# Reshaping a nanobody against a DUF6966 protein

We start with a 117-residue nanobody (VHH) set against a largely helical site on a DUF6966 domain-containing protein from Gammaproteobacteria. No experimental measurements are used: structures and binding effects alike are computational predictions.

Target sequence: MILNDEISALNCILIKYREKKYKLPTVHDGNDATRVLQKFAGMGSINDLYICKSNGHNIEKSDELSVNGDFRNHLENIRQACATLSSKS

Starting nanobody: EVQLVESGGGLVQTGGSLRLSCTASGSISSLNAMGWYRQVPGTQYELVAGIFSRDYILYEDSVKGRFTISRDNAKNTLYLQMNSLKPEDTGMYYCAGAKLSYSKASWGQGTQVTVSS

A model of the two together, with the target as the first chain:
């Protein structure tokens, strides 16, 4: 699995719909993976993000379900890969 | 080209319950994202509940604790259990689904939910 390709794809979605708060950094080691995982925690984290016009994103209603579906798939792939990499402490 | 058909709408009194069903012409396991939208006449439709990759679930704040989205791949059906219904829940309810990396969502024709006081 290519973790940094998933991060790049996720960041491209965020940029396209004008969301800059949650952009994820490139991961090179377990310490980087731990930092990424910390961004998933708490209310208002990237894990709570929904891409829609009412949240300030430049997206049409007809695109919402598929864009958020793709976003969620990338996000979960990233979480799983980071969890694996960080567990080798 | 997945076709979606909703059922289970109707007229119900405040405090009542309804269960909406959405069946697909193809396997729903091929859909990366599914959801229920609703529209009150004269407004834009909004997501009520969505189910995404690895069963991540989102609810609109106004329905949290009252509505439950679920899907049953064996029955090829997406459900919306609606409890403690309020007049504000009145609207046309649509089922929608999207495949991974496929830009166009499929939409049902809708089922009317009317909640009387």
């Amino acid at each position: 699995m290519i973790l940094n390709d998933e991060i790049s794809a996720l960041n491209c979605i965020l940029i396209k719909y004008r969301e800059k708060k949650y952009k994820l950094p490139t991961v090179h080691d377990g310490n980087d993976a731990t930092r990424v995982l910390q961004k998933f925690a708490g209310m208002g984290s990237i894990n709570d993000l929904y891409i829609c016009k009412s949240n300030g994103h430049n997206i049409e209603k007809s695109d919402e379900l598929s864009v958020n579906g793709d976003f969620r798939n990338h996000l979960e792939n990233i979480r799983q890969a980071c969890a694996t990499l960080s567990s080798k402490s | 080209e997945v076709q979606l058909v909703e059922s289970g709408g109707g007229l119900v009194q405040t405090g009542g319950s309804l269960r909406l069903s959405c069946t697909a012409s193809g396997s729903i396991s091929s859909l990366n994202a599914m959801g229920w939208y609703r529209q009150v006449p004269g407004t834009q439709y909004e997501l009520v509940a969505g189910i995404f990759s690895r069963d991540y679930i989102l609810y609109e704040d106004s329905v949290k604790g009252r509505f439950t989205i679920s899907r049953d791949n064996a029955k090829n059906t997406l459900y919306l259990q609606m409890n403690s219904l309020k007049p504000e829940d009145t609207g046309m309810y649509y089922c929608a689904g999207a495949k991974l990396s496929y830009s166009k969502a499929s939409w049902g024709q809708g089922t009317q939910v009317t909640v009387s006081s």

Numbering runs sequentially along each chain, not by an antibody scheme. The binder's CDR1 meets target L65 and G69, CDR2 stretches from the target's Y50 loop along a helix to N77, and CDR3 lies against target S66, D70 and N73. In the framework, binder E46 forms a salt bridge with target K61. Each round makes substitutions in the best design so far, the reference.

## 1. Positions 52 and 100

Binder F52 rests on target L65, N68, G69 and R72, and L100 on target D70 and N73. What do F to Y at position 52 and L to T at position 100 do to affinity?

They reduce it in the prediction. Y52 keeps the packing and hydrogen-bonds to target Y50, but T100 only grazes the target, and the E46 salt bridge disappears. Threonine may be too short here. The starting design remains the reference.

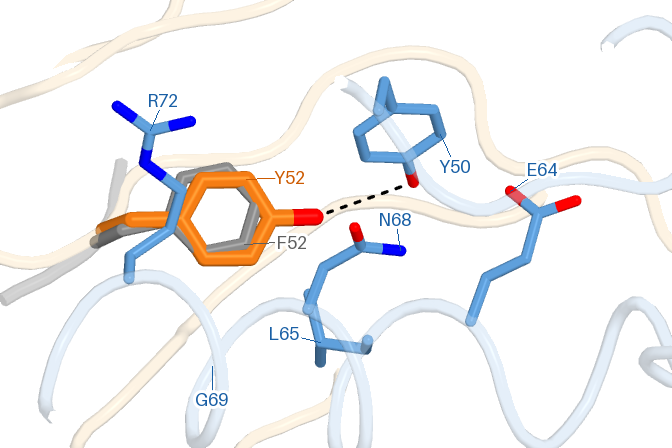
F to Y at position 52 near target Y50, L65 and R72, with the old side chain gray, the new one orange and target residues blue. Here and below, any dashes link polar atoms that lie close in one sampled model; some don't hold up in repeat predictions, and the text doesn't count them.

## 2. Positions 56 and 100

Binder Y56 lies against target R72 and hydrogen-bonds to the target's N47 backbone; L100 touches target D70 and N73. How would binding shift with Y to W at position 56 and L to F at position 100?

It would probably strengthen. W56 gives up that bond but packs on both target Y50 and R72, while F100 extends to target H74. The broader rings plausibly cover more surface. Both substitutions enter the reference.

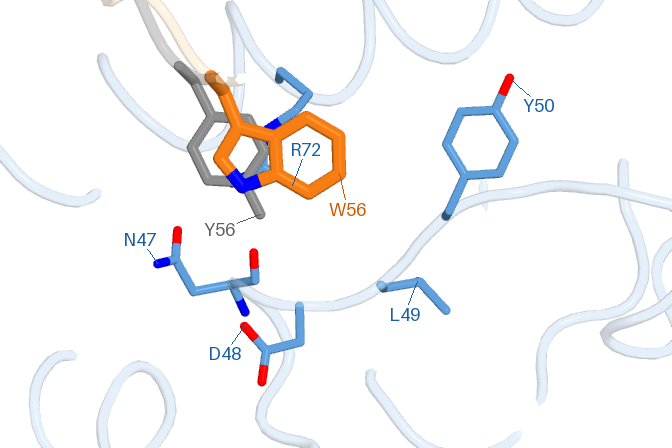
Y to W at position 56, beside target N47, Y50 and R72.

## 3. Positions 32 and 52

Binder N32 touches target G69 and N73, hydrogen-bonding to the G69 backbone. F52 spans target Y50, L65, N68, G69 and R72. Imagine N to K at position 32 and F to N at position 52: how would affinity compare?

Predicted affinity is far lower, and the pair is dropped. The variant cannot be placed reliably on the target, so no contacts explain the result. A long, charged lysine may not fit where asparagine does.

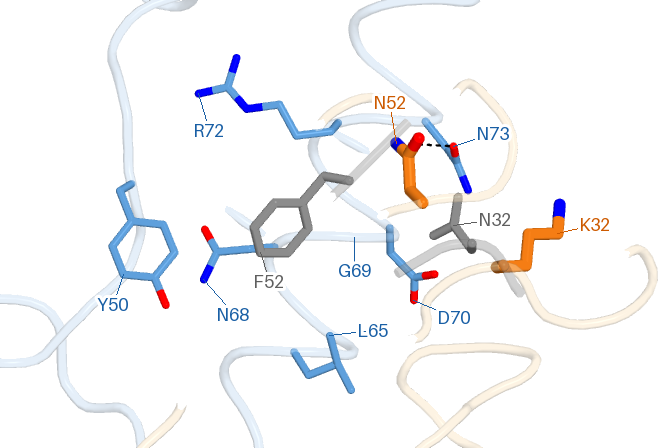
N to K at position 32 and F to N at position 52, with target Y50, L65, G69 and N73.

## 4. Positions 33 and 97

Binder A33 sits on target L65, which G97 just brushes. Do A to T at position 33 and G to L at position 97 improve affinity?

No, computed affinity drops, and neither is kept. T33 reaches target G69, but binder N32 loses its hold there, and L97 adds no real contact. Perhaps the extra bulk displaces a useful neighbor.

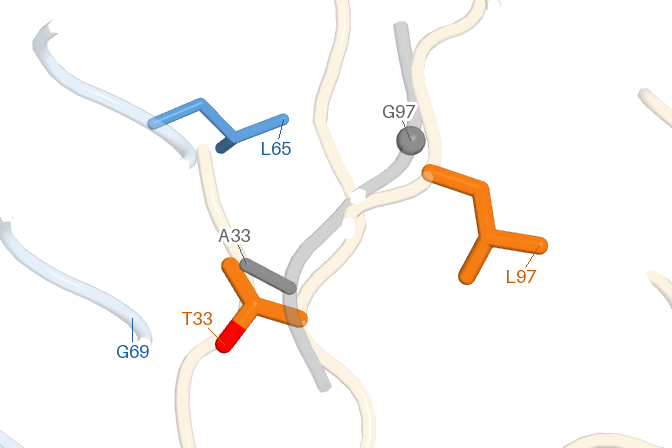
A to T at position 33 and G to L at position 97, near target L65 and G69.

## 5. Positions 58 and 101

Binder L58 leans on target Y50, and S101 now scarcely reaches target D70. What do L to H at position 58 and S to G at position 101 do to affinity?

They are predicted to raise it. H58 still packs on Y50, and the G101 backbone hydrogen-bonds to D70. Glycine's flexibility may let the loop settle against that carboxylate, though either substitution could be responsible. Both are carried forward.

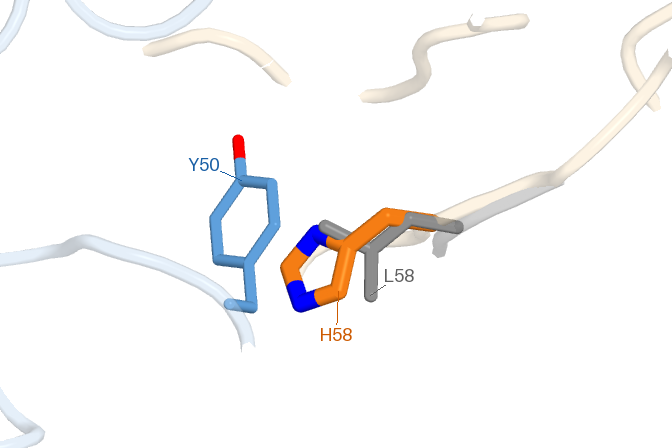
L to H at position 58, beside target Y50.

## 6. Positions 98 and 100

Binder A98 touches target S66, while F100 covers target D70, N73 and H74. How would binding shift with A to N at position 98 and F to L at position 100?

It would probably not shift, so the reference stands. N98 stays on S66, L100 retains only N73, and binder G101 loses its bond to D70. The contacts do not explain why these losses cost so little.

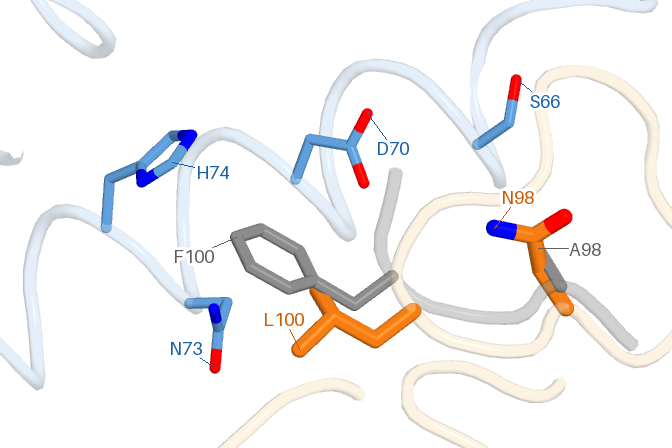
A to N at position 98 and F to L at position 100, with target S66, D70, N73 and H74.

## 7. Positions 35 and 97

Binder G35 and G97 both skim target L65. Picture G to L at position 35 and G to P at position 97: how would affinity compare?

Modelled affinity is far lower, with no dependable binding arrangement. Leucine may crowd the space, and proline may distort a backbone that glycine leaves flexible. Both glycines stay.

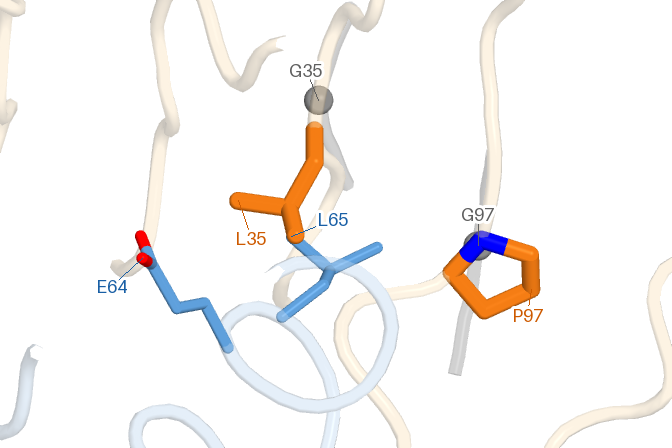
G to L at position 35 and G to P at position 97, laid onto the earlier design's pose near target E64 and L65.

## 8. Positions 32 and 33

Binder N32 bonds to the target's G69 backbone and touches target N73; A33 meets target L65. Do N to I at position 32 and A to V at position 33 improve affinity?

No, predicted affinity falls, and both are discarded. I32, whose side chain cannot hydrogen-bond, makes no lasting contact. V33 reaches G69, while binder F100 slips off target D70 and H74. As with threonine, branching at 33 may disturb nearby packing.

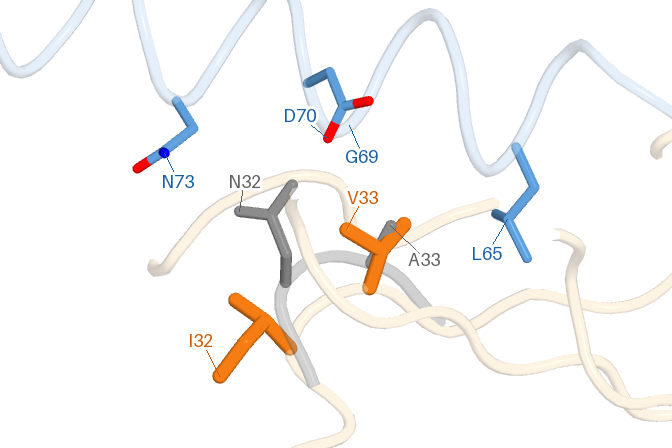
N to I at position 32 and A to V at position 33, with target L65, G69, D70 and N73.

## 9. Positions 56 and 100

Binder W56 lies on target Y50 and R72, and F100 on target D70, N73 and H74. What do W to Q at position 56 and F to A at position 100 do to affinity?

They lower the computed affinity. Q56 hydrogen-bonds to R72 but leaves Y50, and A100 hardly reaches D70. The new bond apparently cannot repay the lost packing, so both rings remain.

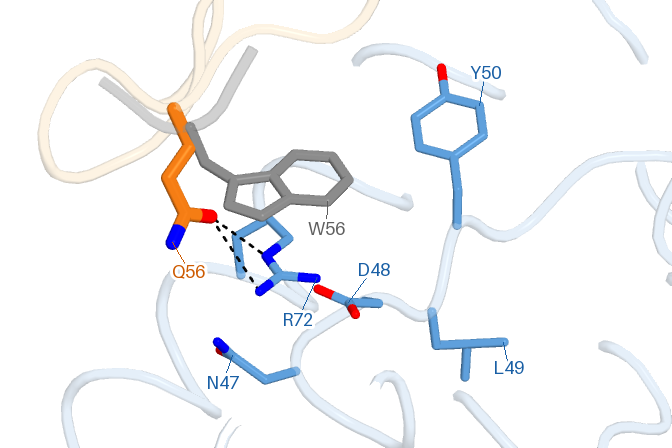
W to Q at position 56, beside target Y50 and R72.

## 10. Positions 52 and 58

Binder F52 covers target Y50, L65, N68, G69 and R72; H58 also touches Y50. How would binding shift with F to S at position 52 and H to F at position 58?

It would likely hold steady, leaving the reference unchanged. S52 makes no persistent contact, but F58 keeps Y50, binder W56 picks up target N68, and binder N32 and R54 gain hydrogen bonds. Neighbors may compensate for the missing ring.

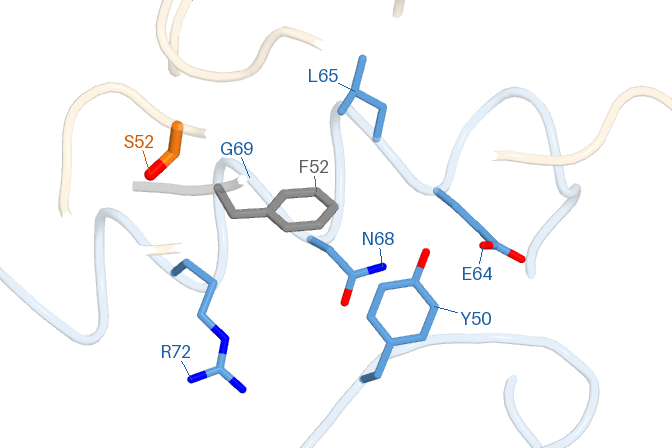
F to S at position 52, with target Y50, L65, N68, G69 and R72.

## 11. Positions 54 and 99

Binder R54 forms a salt bridge with target E76, and K99 grazes target D70. Imagine R to I at position 54 and K to H at position 99: how would affinity compare?

Predicted affinity is comparable, and neither is adopted. I54 lets go of the target, and H99 remains marginal. The salt bridge may be worth little, as is common where water competes for the charges.

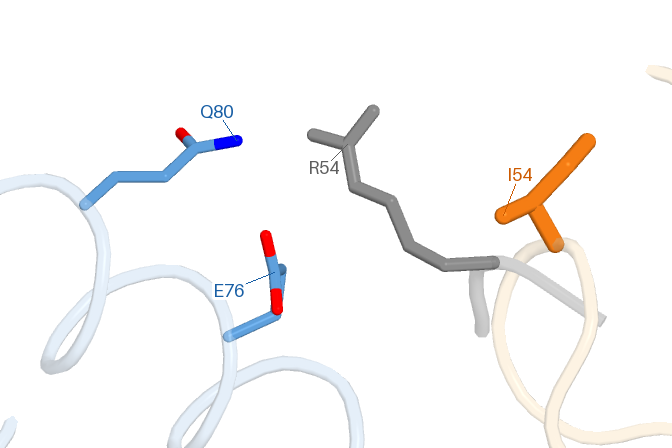
R to I at position 54, near target E76 and Q80.

## 12. Positions 56 and 100

Binder W56 contacts target Y50 and R72, and F100 contacts target D70, N73 and H74. Do W to Y at position 56 and F to L at position 100 improve affinity?

No, modelled affinity is steady, and the reference holds. Y56 loses Y50 and L100 loses H74. This reverses round 2 without a clear penalty, so the larger rings' advantage may depend on their surroundings, which now include H58 and G101.

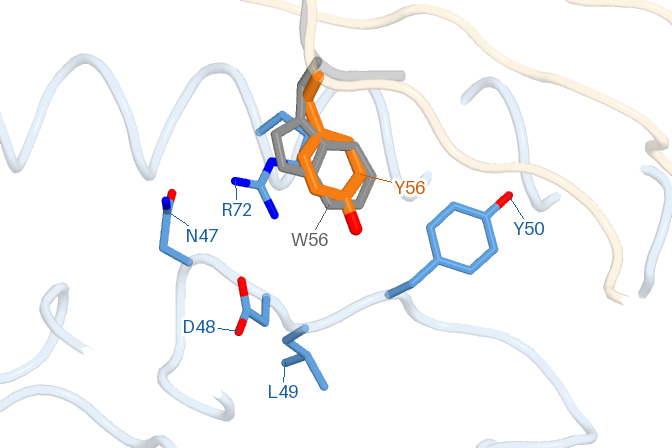
W to Y at position 56, beside target N47, Y50 and R72.

## 13. Positions 100 and 103

Binder F100 packs against target D70, N73 and H74, and the S103 backbone bonds to target S66. What do F to H at position 100 and S to D at position 103 do to affinity?

They leave predicted affinity alone and are not kept. H100 preserves the packing and adds hydrogen bonds to D70 and N73, which may merely replace bonds to water. D103 retains the backbone bond.

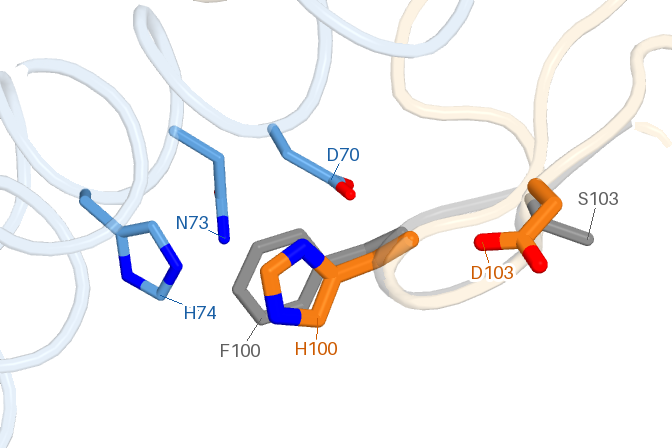
F to H at position 100 and S to D at position 103, with target D70, N73 and H74.

## 14. Positions 52 and 103

Binder F52 touches target Y50, L65, N68, G69 and R72, while S103 holds target S66 through its backbone. How would binding shift with F to L at position 52 and S to F at position 103?

It would probably stay level, so nothing is carried forward. L52 keeps all but L65, suggesting that an aliphatic side chain can serve. F103 makes the same backbone bond, which needs no particular side chain.

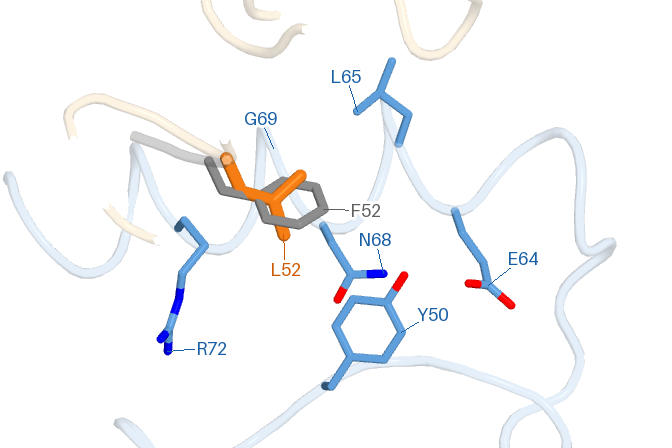
F to L at position 52, with target Y50, L65, N68, G69 and R72.

## 15. Positions 98 and 103

Binder A98 packs on target S66, and the S103 backbone bonds to it. Consider A to N at position 98 and S to G at position 103: how would affinity compare?

Predicted affinity is higher, and this becomes the reference. G103 nearly leaves S66, but N98 hydrogen-bonds to target D70, and binder N32 gains bonds to target D70 and N73. Amides suit this polar patch. Since N98 brings no gain in round 6, it may need F100 or a flexible G103 alongside.

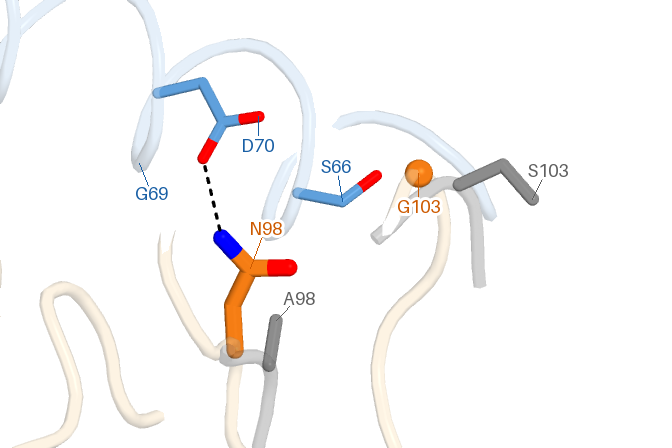
A to N at position 98 and S to G at position 103, with target S66, G69 and D70.

## 16. Positions 96 and 100

Binder A96 brushes target L65, and F100 covers target D70, N73 and H74. Do A to L at position 96 and F to N at position 100 improve affinity?

No, computed affinity drops, and the pair is set aside. L96 packs on L65, but N100 only skims D70 and N73. Like threonine and alanine, asparagine may cover too little here.

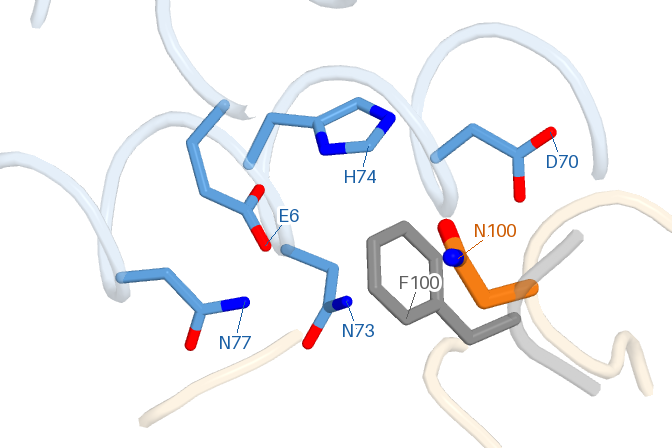
F to N at position 100, near target D70, N73 and H74.

## 17. Positions 35 and 98

Binder G35 grazes target L65; N98 touches target S66 and bonds to target D70. What do G to A at position 35 and N to F at position 98 do to affinity?

They sharply reduce it in the prediction, and neither is retained. Both new residues pack on L65, but F98 lies on D70 without bonding, and binder N32 loses its bonds to target G69 and D70. Crowding, or a covered carboxylate short of partners, could be the cause.

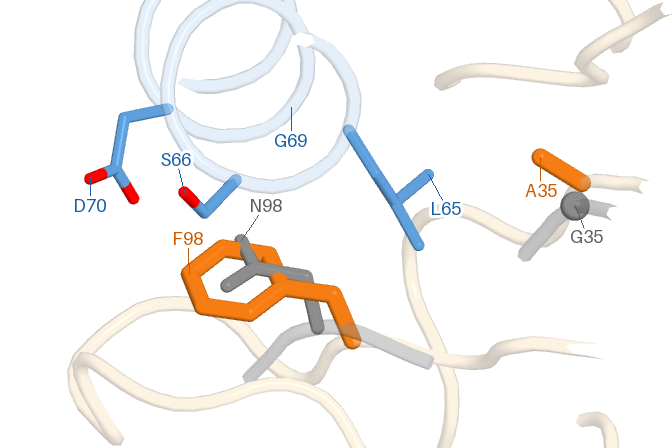
G to A at position 35 and N to F at position 98, with target L65, S66, G69 and D70.

## 18. Positions 54 and 98

Binder R54 pairs with target E76 but sits near the like-charged target R79. N98 meets target S66 and bonds to target D70. How would binding shift with R to H at position 54 and N to Y at position 98?

It would probably not shift, and the reference stays. H54 touches E76, losing both salt bridge and repulsion. Y98 adds packing on target L65 and G69 and still bonds to D70, though binder N32 again loses its G69 and D70 bonds. A ring therefore fits at 98, so round 17's loss may reflect the missing hydroxyl or A35.

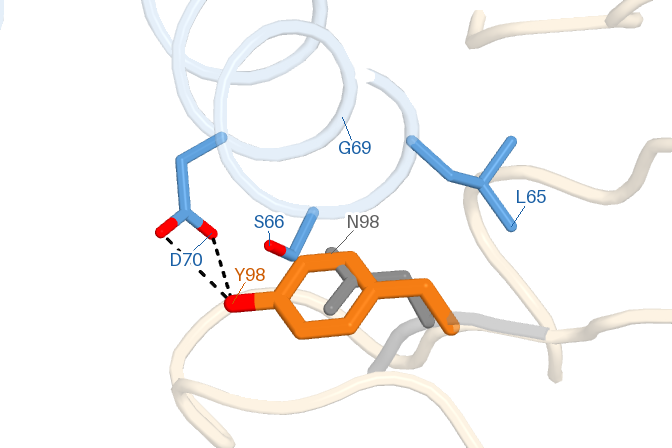
N to Y at position 98, with target L65, S66, G69 and D70.

## What this target wants

The best design comes from round 15, carrying W56, H58, N98, F100, G101 and G103. It has a confidently modelled interface and far better predicted binding than the start.

Final nanobody: EVQLVESGGGLVQTGGSLRLSCTASGSISSLNAMGWYRQVPGTQYELVAGIFSRDWIHYEDSVKGRFTISRDNAKNTLYLQMNSLKPEDTGMYYCAGNKFGYGKASWGQGTQVTVSS

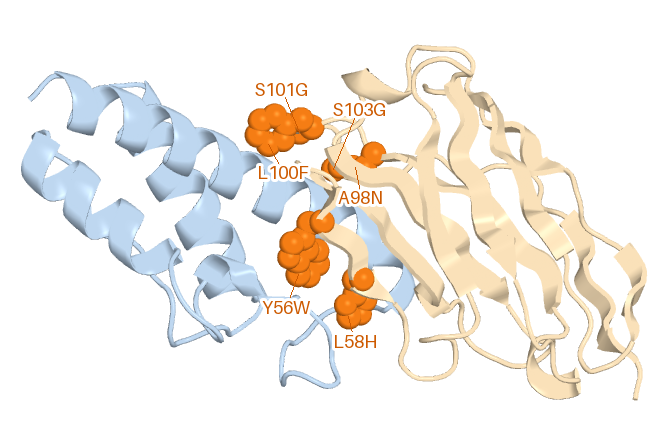
The whole final complex, with the target pale blue, the binder pale orange and side chains that differ from the start as orange spheres.

Because substitutions come in pairs, individual preferences are inferences. The predictions favor hydrogen-bonding partners around target G69, D70 and N73: asparagine at binder 32, asparagine or tyrosine at 98, and the backbone of G101. They favor substantial side chains on either flank: F, H or L at binder 100 over target N73, and W or Y at 56 against target R72. A ring at binder 58 suits target Y50.

Binder F52 packs broadly yet appears replaceable in some settings, while 54, 99 and 103 look tolerant. Near target L65, where framework Y37 and L47 also rest, the predictions favor keeping binder A33, G35, A96 and G97 small. They argue against adding bulk there, shrinking 100 to A, T or N, or giving up the hydrogen bonds around target D70 for packing alone.